Side-chain replacements in a nanobody against a DUF4431 protein

The target is a DUF4431 domain-containing protein from Enterobacterales.

Target sequence: MKKCTCALLLLASFCASAQSINHSVLQKSLKPWHPIIFSENGGVIRLTMNEDRVSNEIYESVILMGVCTPLWFEAKKTAYLNKIKEIHVLNRNSRSGFIFESPKSSCEEVGKAKGDGGKIVIAAHTHSK

Starting nanobody, numbered sequentially rather than by an antibody scheme: ELQLVESGGGLVQAGGSLTVSCAASGRTSSIDVMGWSRQAPGKERELVAGIISSGFTFYADTVKGRFTISRDNAKNTLYLQMNSLKPEDTAMYYCAALLRSPDGGSELYWGQGTQVTVSG

Predicted complex (target, then binder):
């Protein structure tokens, strides 16, 4: 059917270009870590890193440089992270890692922190998987 | 309202060191985060290092261990000490600052950039 062919082509193009703002921002900012998998479902972002183990150092770097820095310096006044409840930073097999809670508000709190507060704010909004 | 002026860029040989500076003037008391980004010819701008008003620092993996960000609050000046420089560090380096606005939002300011060229 001629109409079905055109609709399928348009849907395929739309689906191929229909990335969330979160995916677009994080794809660029996470490039140095070469993440294997990105998924976003139900307000949860899951990042599978190319690491056997996600150390505290890797986790903190991903949160500060990968997640928060674009909010602070690039994606301000966009929908970036607006409805995201959690970001999971997971090892290569997606079985273990850390979960960053309420990422938009947590990043804003990190940016305002005093003293040693930045690490404390990250820890206060983190739990293990 | 806030002005950022970078300086200290130049030509340096691979393995060398260089410090770039960013002088801030205007609404400096409202700064929550400062940072450096860089852009090489034909590439996208990438974030290099940042410092939160608390003094907590963070770095891109490509520069960690070689670059040190610091801030002198008395002089309202941000520094980036770059050691063990590589040709891949050649770029225009830009200073950025994120300020609290009076309405509770945030305002982002950029400097004009300073060129760092690493030869050899």
């Amino acid at each position: 059917m001629k109409k079905c062919t055109c609709a399928l082509l348009l849907l395929a193009s739309f689906c191929a270009s229909a990335q969330s703002i979160n995916h677009s921002v994080l794809q660029k900012s996470l490039k140095p870590w070469h993440p294997i998998i990105f998924s976003e479902n139900g307000g949860v972002i899951r990042l599978t890193m190319n690491e056997d183990r996600v150390s505290n150092e890797i986790y903190e770097s991903v949160i500060l440089m990968g997640v928060c820095t674009p909010l602070w310096f690039e994606a301000k006044k966009t929908a970036y992270l607006n409805k995201i409840k959690e970001i999971h930073v997971l090892n290569r097999n997606s079985r273990s890692g850390f979960i960053f809670e309420s990422p938009k508000s947590s990043c804003e709190e990190v940016g305002k922190a005093k003293g040693d507060g930045g690490k404390i704010v990250i820890a206060a909004h983190t739990h293990s998987k | 309202e806030l002005q950022l002026v970078e300086s200290g860029g130049g030509l340096v040989q691979a393995g060398g060191s260089l410090t770039v500076s960013c002088a801030a003037s205007g609404r400096t008391s409202s700064i929550d985060v400062m940072g450096w980004s860089r852009q090489a010819p034909g590439k996208e701008r990438e974030l290099v290092a940042g410092i939160i008003s608390s003094g907590f620092t963070f770095y891109a993996d490509t520069v960690k261990g070689r670059f040190t960000i610091s801030r002198d609050n008395a002089k309202n000046t941000l520094y980036l000490q770059m050691n063990s420089l590589k040709p891949e560090d050649t770029a225009m380096y830009y200073c950025a600052a994120l300020l609290r606005s009076p309405d509770g939002g945030s305002e982002l300011y950029w400097g004009q950039g300073t060129q760092v060229t690493v030869s050899g």

Every structure and binding outcome here is a prediction drawn from a modeled interface, not a measurement.

The first variant makes three replacements in the nanobody: Phe56Tyr in CDR2, and Leu98Tyr and Ser101Leu in CDR3. Phe56 rests against target Leu64 and Lys119, Leu98 lies on target Trp72, and Ser101 has no steady partner. Computed binding goes up, and this becomes the running best. Both tyrosines keep the old packing and add a hydrogen bond, Tyr56 to target Glu60 and Tyr98 to target Glu108, while Leu101 makes no lasting contact. Binder Ser53 also gains hydrogen bonds to the target backbone. Tyrosine's pairing of a ring with a hydroxyl plausibly helps, though no single replacement can take the credit here.

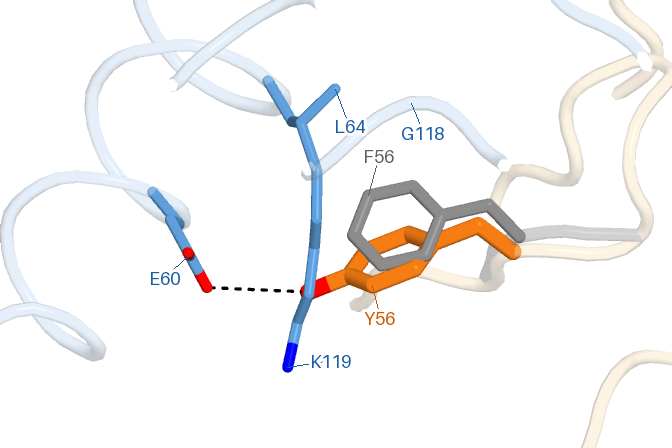
Phe56Tyr beside target Glu60, Leu64 and Lys119, with the old side chain in gray, the new one in orange and target residues in blue. Here and below, any dashes link polar atoms that lie close in one sampled model; a bond that most other predictions lack is treated as absent in the text.

Next come Ser53Arg in CDR2 and Gly105Ser in CDR3. Ser53 hydrogen-bonds to the backbone of target Gly111, Lys112 and Ala113, whereas Gly105 has no consistent contact. The variant is a better predicted binder, and both replacements are carried forward. Arg53 keeps the backbone-to-backbone bond with Gly111 and lies against target Lys112 and Lys114; Ser105 finds no partner. Arginine looks odd beside lysines, but all have long hydrocarbon stems that may pack together while the charged tips stay apart.

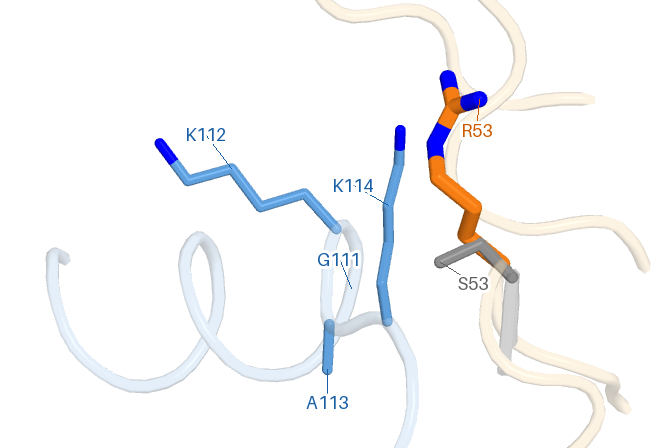
Ser53Arg alongside the target stretch from Gly111 to Lys114.

Tyr98Leu restores the original leucine in place of a ring that contacts target Trp72 and hydrogen-bonds to target Glu108. Predicted affinity is far lower, and the nanobody can no longer be placed on the target with confidence. Since nothing else changes, Tyr98 clearly matters to the running best, probably because leucine offers Glu108 no polar group.

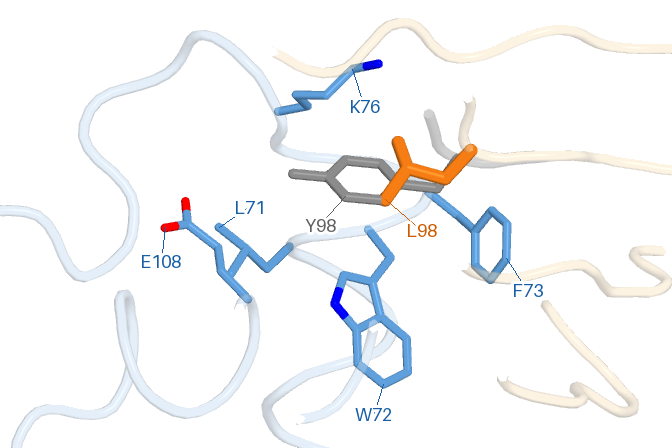
Tyr98Leu near target Trp72, Phe73 and Glu108.

Ser106Arg lengthens a CDR3 residue that only grazes target Lys76. Computed binding drops sharply. Arg106 forms a salt bridge with target Glu108, but it sits close to the like-charged target Lys112. Meanwhile, binder Arg100 loses its own bridge to Glu108, and binder Leu108 comes off target Lys76. The new arginine seems to displace an existing interaction while adding repulsion.

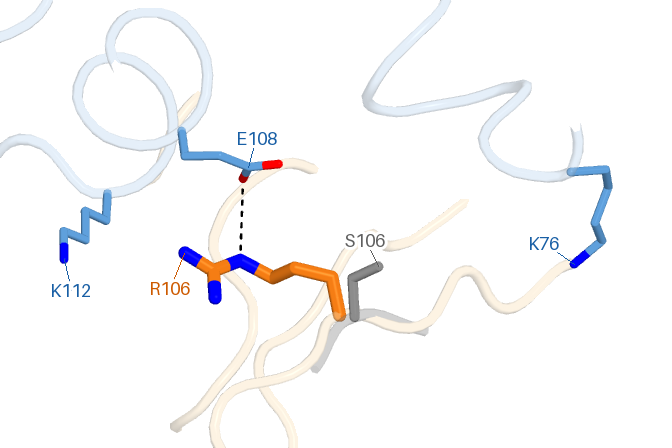
Ser106Arg with target Lys76, Glu108 and Lys112.

Another variant combines Arg53Ser, Tyr56Phe and Tyr98Asn. On the target, Arg53 engages Gly111, Lys112 and Lys114, Tyr56 now lies against Leu64, Gly118 and Lys119, and Tyr98 spans Trp72 and Glu108. The result is a much poorer predicted binder. Ser53 bonds to the target backbone without the lysine packing, Phe56 retains only Leu64, and Asn98 bonds to the backbone of Trp72. Binder Arg100 also lets go of Glu108. Losing hold of that glutamate is a likely contributor, although the three effects are entangled.

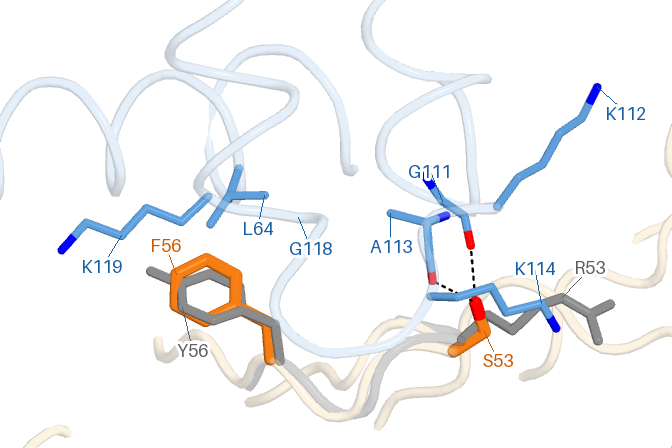
Arg53Ser and Tyr56Phe among target Leu64, Gly111, Lys112, Lys114 and Lys119.

Gly35Tyr puts a large ring at a CDR1 position that just brushes target Phe73. It is predicted to impair binding severely, and no reliable complex emerges. Although an aromatic neighbor could suit phenylalanine, there may simply be no room for one here.

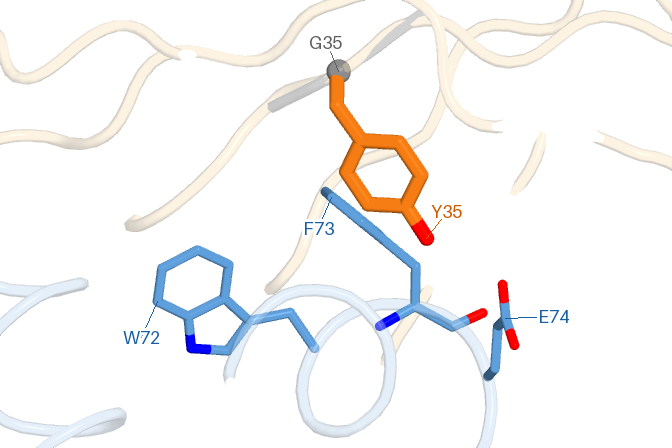
Gly35Tyr laid onto the earlier design's pose, with target Trp72, Phe73 and Glu74.

Asp32Leu, Tyr59Phe and Ala96Gly alter CDR1, CDR2 and CDR3, respectively. Asp32 sits against target Gly111 and Lys112, Tyr59 skims target Met65, and Ala96 meets target Phe73. Predicted affinity is much lower. Leu32 and Phe59 keep similar contacts, but Gly96 hardly reaches Phe73, which binder Trp110 now touches. Binder Val33 and Arg53 both lose their hold on Gly111. Removing the alanine methyl or the aspartate charge may shift how the nanobody sits.

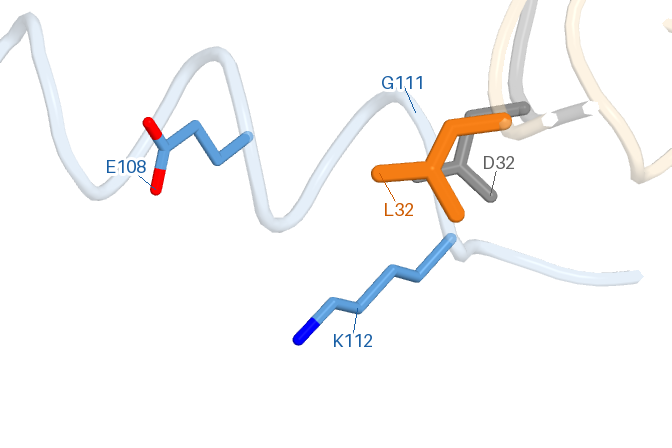
Asp32Leu facing target Glu108, Gly111 and Lys112.

Asp32Leu appears again, now with Ala96Leu and Leu108Val in CDR3. Asp32 contacts target Gly111 and Lys112, while Ala96 and Leu108 share target Phe73, with Leu108 also reaching target Lys76. Computed binding falls steeply, and the model settles on no dependable arrangement. Enlarging one side chain and shortening another could spoil the fit around Phe73, but the replacement at 32 may also contribute.

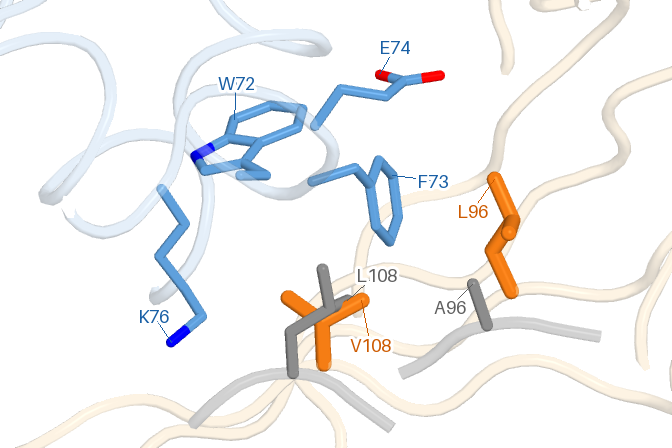
Leu108Val and Ala96Leu around target Trp72, Phe73, Glu74 and Lys76.

Ser106Asp introduces a negative charge where serine lightly touches target Lys76. This variant is a poorer predicted binder. Asp106 still only grazes the lysine and forms no salt bridge, while binder Tyr98 loses its packing and hydrogen bond with target Glu108. The cost appears to be indirect, perhaps through a change in the shape of CDR3.

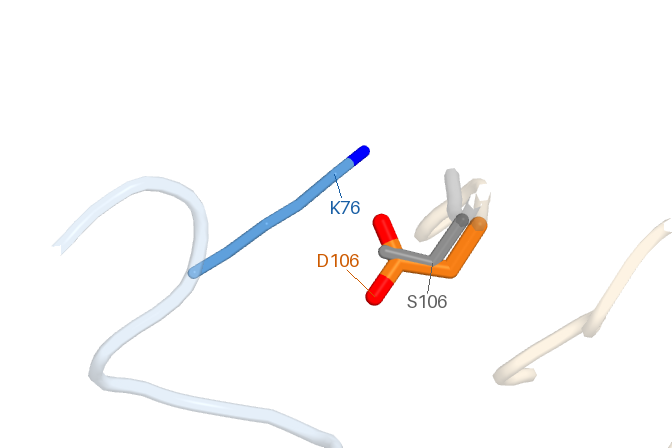
Ser106Asp next to target Lys76.

Tyr98Trp and Leu108His are tried together in CDR3. Tyr98 links target Trp72 and Glu108, and binder Leu108 leans on target Phe73 and Lys76. The pair is predicted to impair binding greatly, leaving no trustworthy pose to inspect. Tryptophan is bulkier than tyrosine and lacks its hydroxyl, and histidine is more polar than leucine, so either could be responsible.

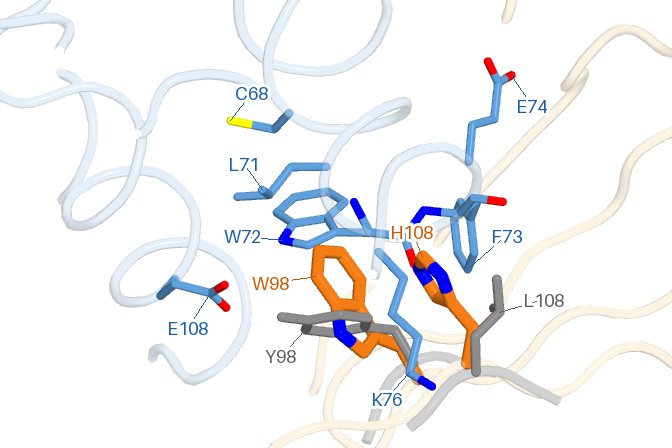
Tyr98Trp and Leu108His superimposed on the earlier design's pose, with target Trp72, Phe73, Lys76 and Glu108.

Tyr56Thr trims the CDR2 side chain that covers target Leu64, Gly118 and Lys119. Predicted affinity is higher, making this the running best. Thr56 has only glancing contact with those residues, but nearby binder Ser54 gains a hydrogen bond to the backbone of Gly118. Removing the ring may let the loop settle closer to the target, so that a side chain helps by making room for its neighbor.

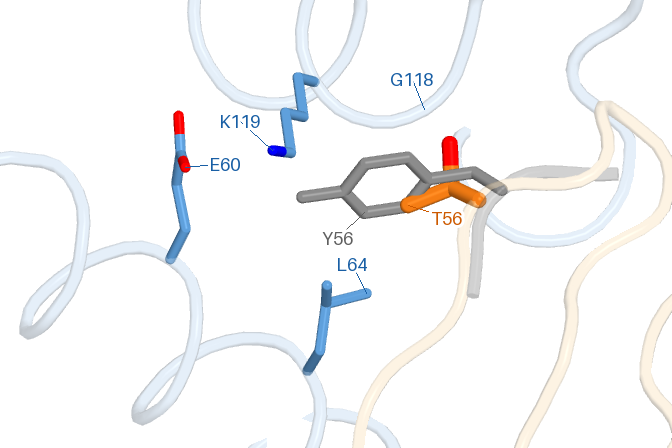
Tyr56Thr with target Glu60, Leu64, Gly118 and Lys119.

Ile52Leu moves a branch on the CDR2 side chain that nestles against target Trp72, Val110 and Gly111. Computed binding is essentially unchanged, and the running best keeps isoleucine. Leu52 holds on to Trp72 and Val110 but not Gly111, and binder Arg53 loses its backbone bond to that glycine. Preserving the hydrophobic packing is apparently enough here.

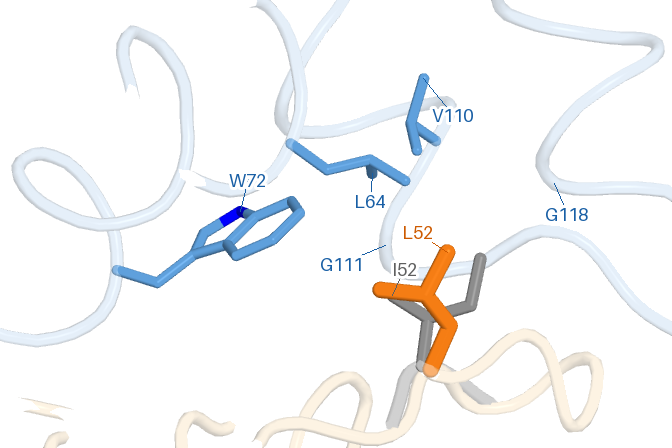
Ile52Leu against target Trp72, Val110 and Gly111.

Met34Ile and Gly35Glu in CDR1 are combined with Leu108Phe in CDR3. Met34 and Gly35 are on the fringe of target Phe73, and Leu108 presses directly against it. The variant is a far poorer predicted binder, with no convincing docked structure. A charge beside the target's nonpolar ring, or crowding from the larger side chains, could explain this.

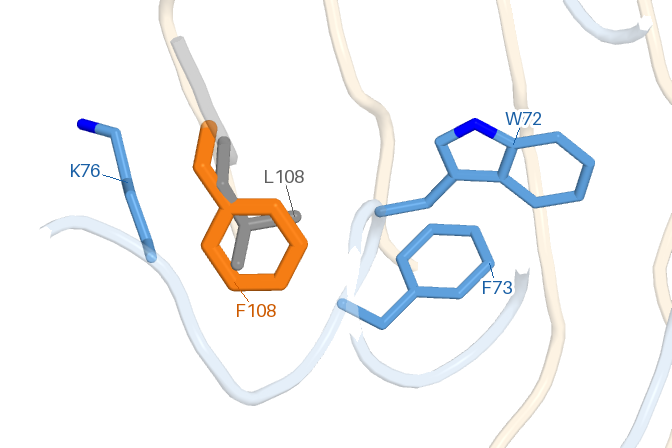
Leu108Phe placed on the earlier design's pose, beside target Trp72, Phe73 and Lys76.

Tyr98Asn now comes alone, putting a short amide where the ring reaches target Trp72 and Glu108. Computed binding goes down. Asn98 touches Trp72 and hydrogen-bonds to its backbone, but it misses Glu108, and binder Arg100 loses its salt bridge there too. A new contact between binder Ser54 and target Asp116 evidently does not compensate.

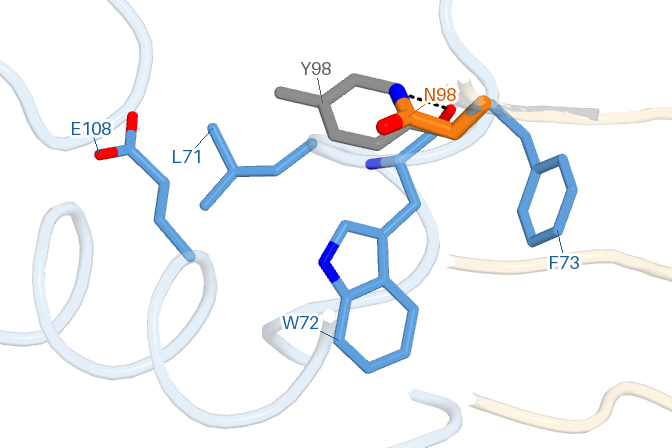
Tyr98Asn with target Leu71, Trp72, Phe73 and Glu108.

Tyr98Thr keeps a hydroxyl at the same position, between target Trp72 and Glu108, on a much shorter side chain. Predicted affinity is far lower. Thr98 contacts only Trp72. Elsewhere, binder Arg100 stops packing against Glu108, binder Arg53 loses its bond to target Gly111, and framework Glu44 loses a salt bridge with target Lys28. The hydroxyl seems useful only with a ring to carry it out to the glutamate.

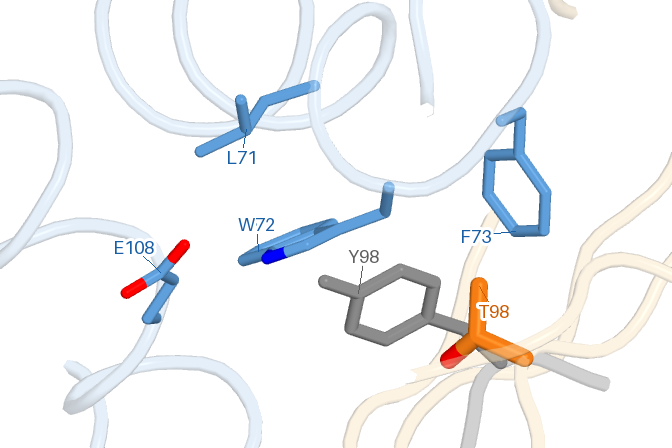
Tyr98Thr amid target Leu71, Trp72, Phe73 and Glu108.

Ala97Trp and Arg100Tyr bring two aromatic rings into CDR3. Ala97 scarcely meets target Phe73, while Arg100 lies against target Glu108 and pairs with its charge. Together they are predicted to impair binding badly. Trp97 finds no stable contact, and Tyr100 touches target Glu108 and Lys112 but cannot form a salt bridge. Binder Tyr98 also loses Glu108, and binder Asp32 loses Lys112. Disruption around the glutamate is again a plausible cause.

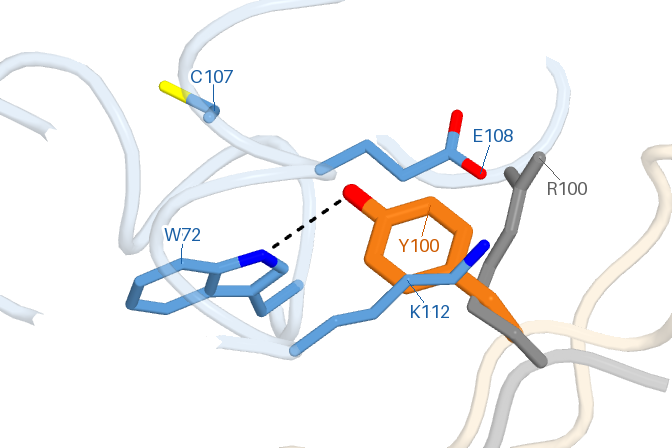
Arg100Tyr near target Trp72, Cys107, Glu108 and Lys112.

Ser106Lys places a flexible, positive side chain where serine has slight contact with target Lys76. Computed binding goes down a long way, and the binding pose becomes uncertain. Repulsion between lysines is possible, but arginine and aspartate also lower predicted affinity here, which suggests a broader preference for a small, neutral residue.

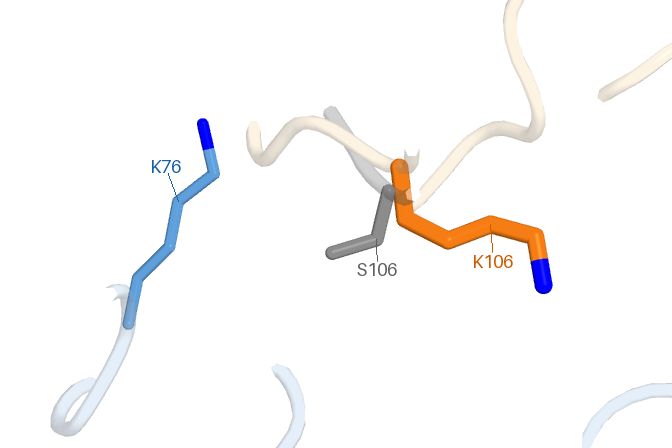
Ser106Lys overlaid on the earlier design's pose, with target Lys76.

Asp32Asn, Tyr59Phe and Ala96Ile are made together. Asp32 adjoins target Gly111 and Lys112, Tyr59 is at the edge of target Met65, and Ala96 sits on target Phe73. This is a much poorer predicted binder, without a reliable model of the complex. As with leucine at 96, crowding against Phe73 is a reasonable suspicion, though neither replacement is tested alone.

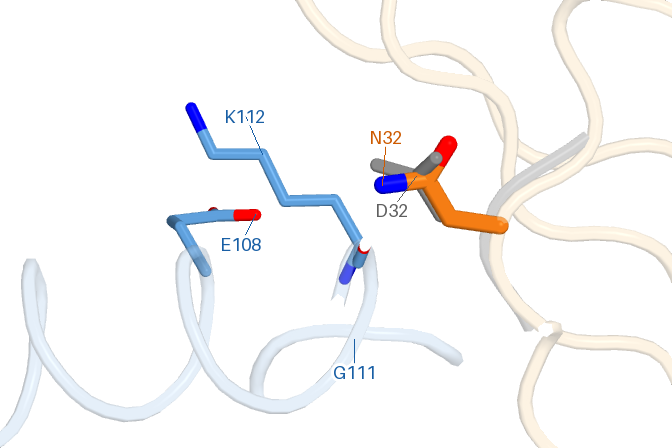
Asp32Asn set onto the earlier design's pose, with target Glu108, Gly111 and Lys112.

The overall best is the design produced by Tyr56Thr. Relative to the start, it carries Ser53Arg, Phe56Thr, Leu98Tyr, Ser101Leu and Gly105Ser. Its predicted affinity is far higher, and its interface is modeled with confidence.

Final nanobody: ELQLVESGGGLVQAGGSLTVSCAASGRTSSIDVMGWSRQAPGKERELVAGIIRSGTTFYADTVKGRFTISRDNAKNTLYLQMNSLKPEDTAMYYCAAYLRLPDGSSELYWGQGTQVTVSG

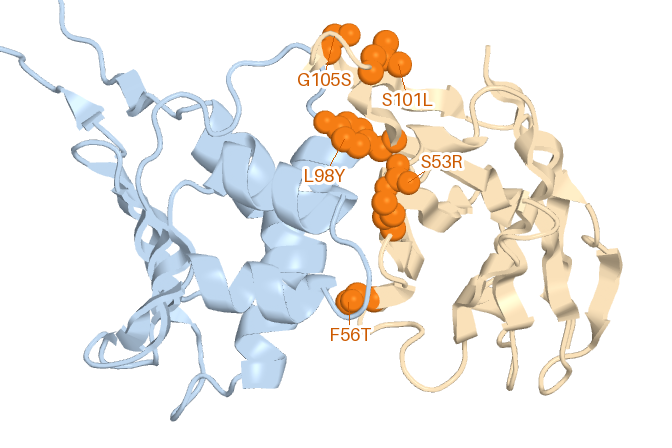
The whole final complex, with the target in pale blue, the binder in pale orange and side chains that differ from the start as orange spheres.

The predictions favor a binder that fits nonpolar side chains closely around target Trp72 and Phe73. Binder Val33, Leu47, Ile52, Phe58, Ala96 and Leu108 supply that surface, with Leu47 and Phe58 extending it to target Met65. Leucine serves about as well at 52. Positions 35 and 96 appear to suit glycine and alanine, respectively, and every variant that changes 96 or 108 has much lower predicted affinity, although each carries other replacements too.

The clearest preference is for tyrosine at binder position 98, where it covers target Trp72 and hydrogen-bonds to target Glu108, supported by the salt bridge from binder Arg100. In CDR2, the models favor Arg53 and Ser54 lying along the target stretch from Gly111 to Gly118 and bonding to its backbone, with a compact threonine preferred to tyrosine at 56. Framework Glu44 adds a salt bridge to target Lys28. Binder Leu101 and Ser105 are carried along without evidence of a benefit of their own.

The predictions argue against bulk near target Phe73, shorter side chains at binder position 98, and a charge of either sign at binder position 106. They also suggest that a new contact is a poor trade if it pulls binder Tyr98 or Arg100 away from target Glu108.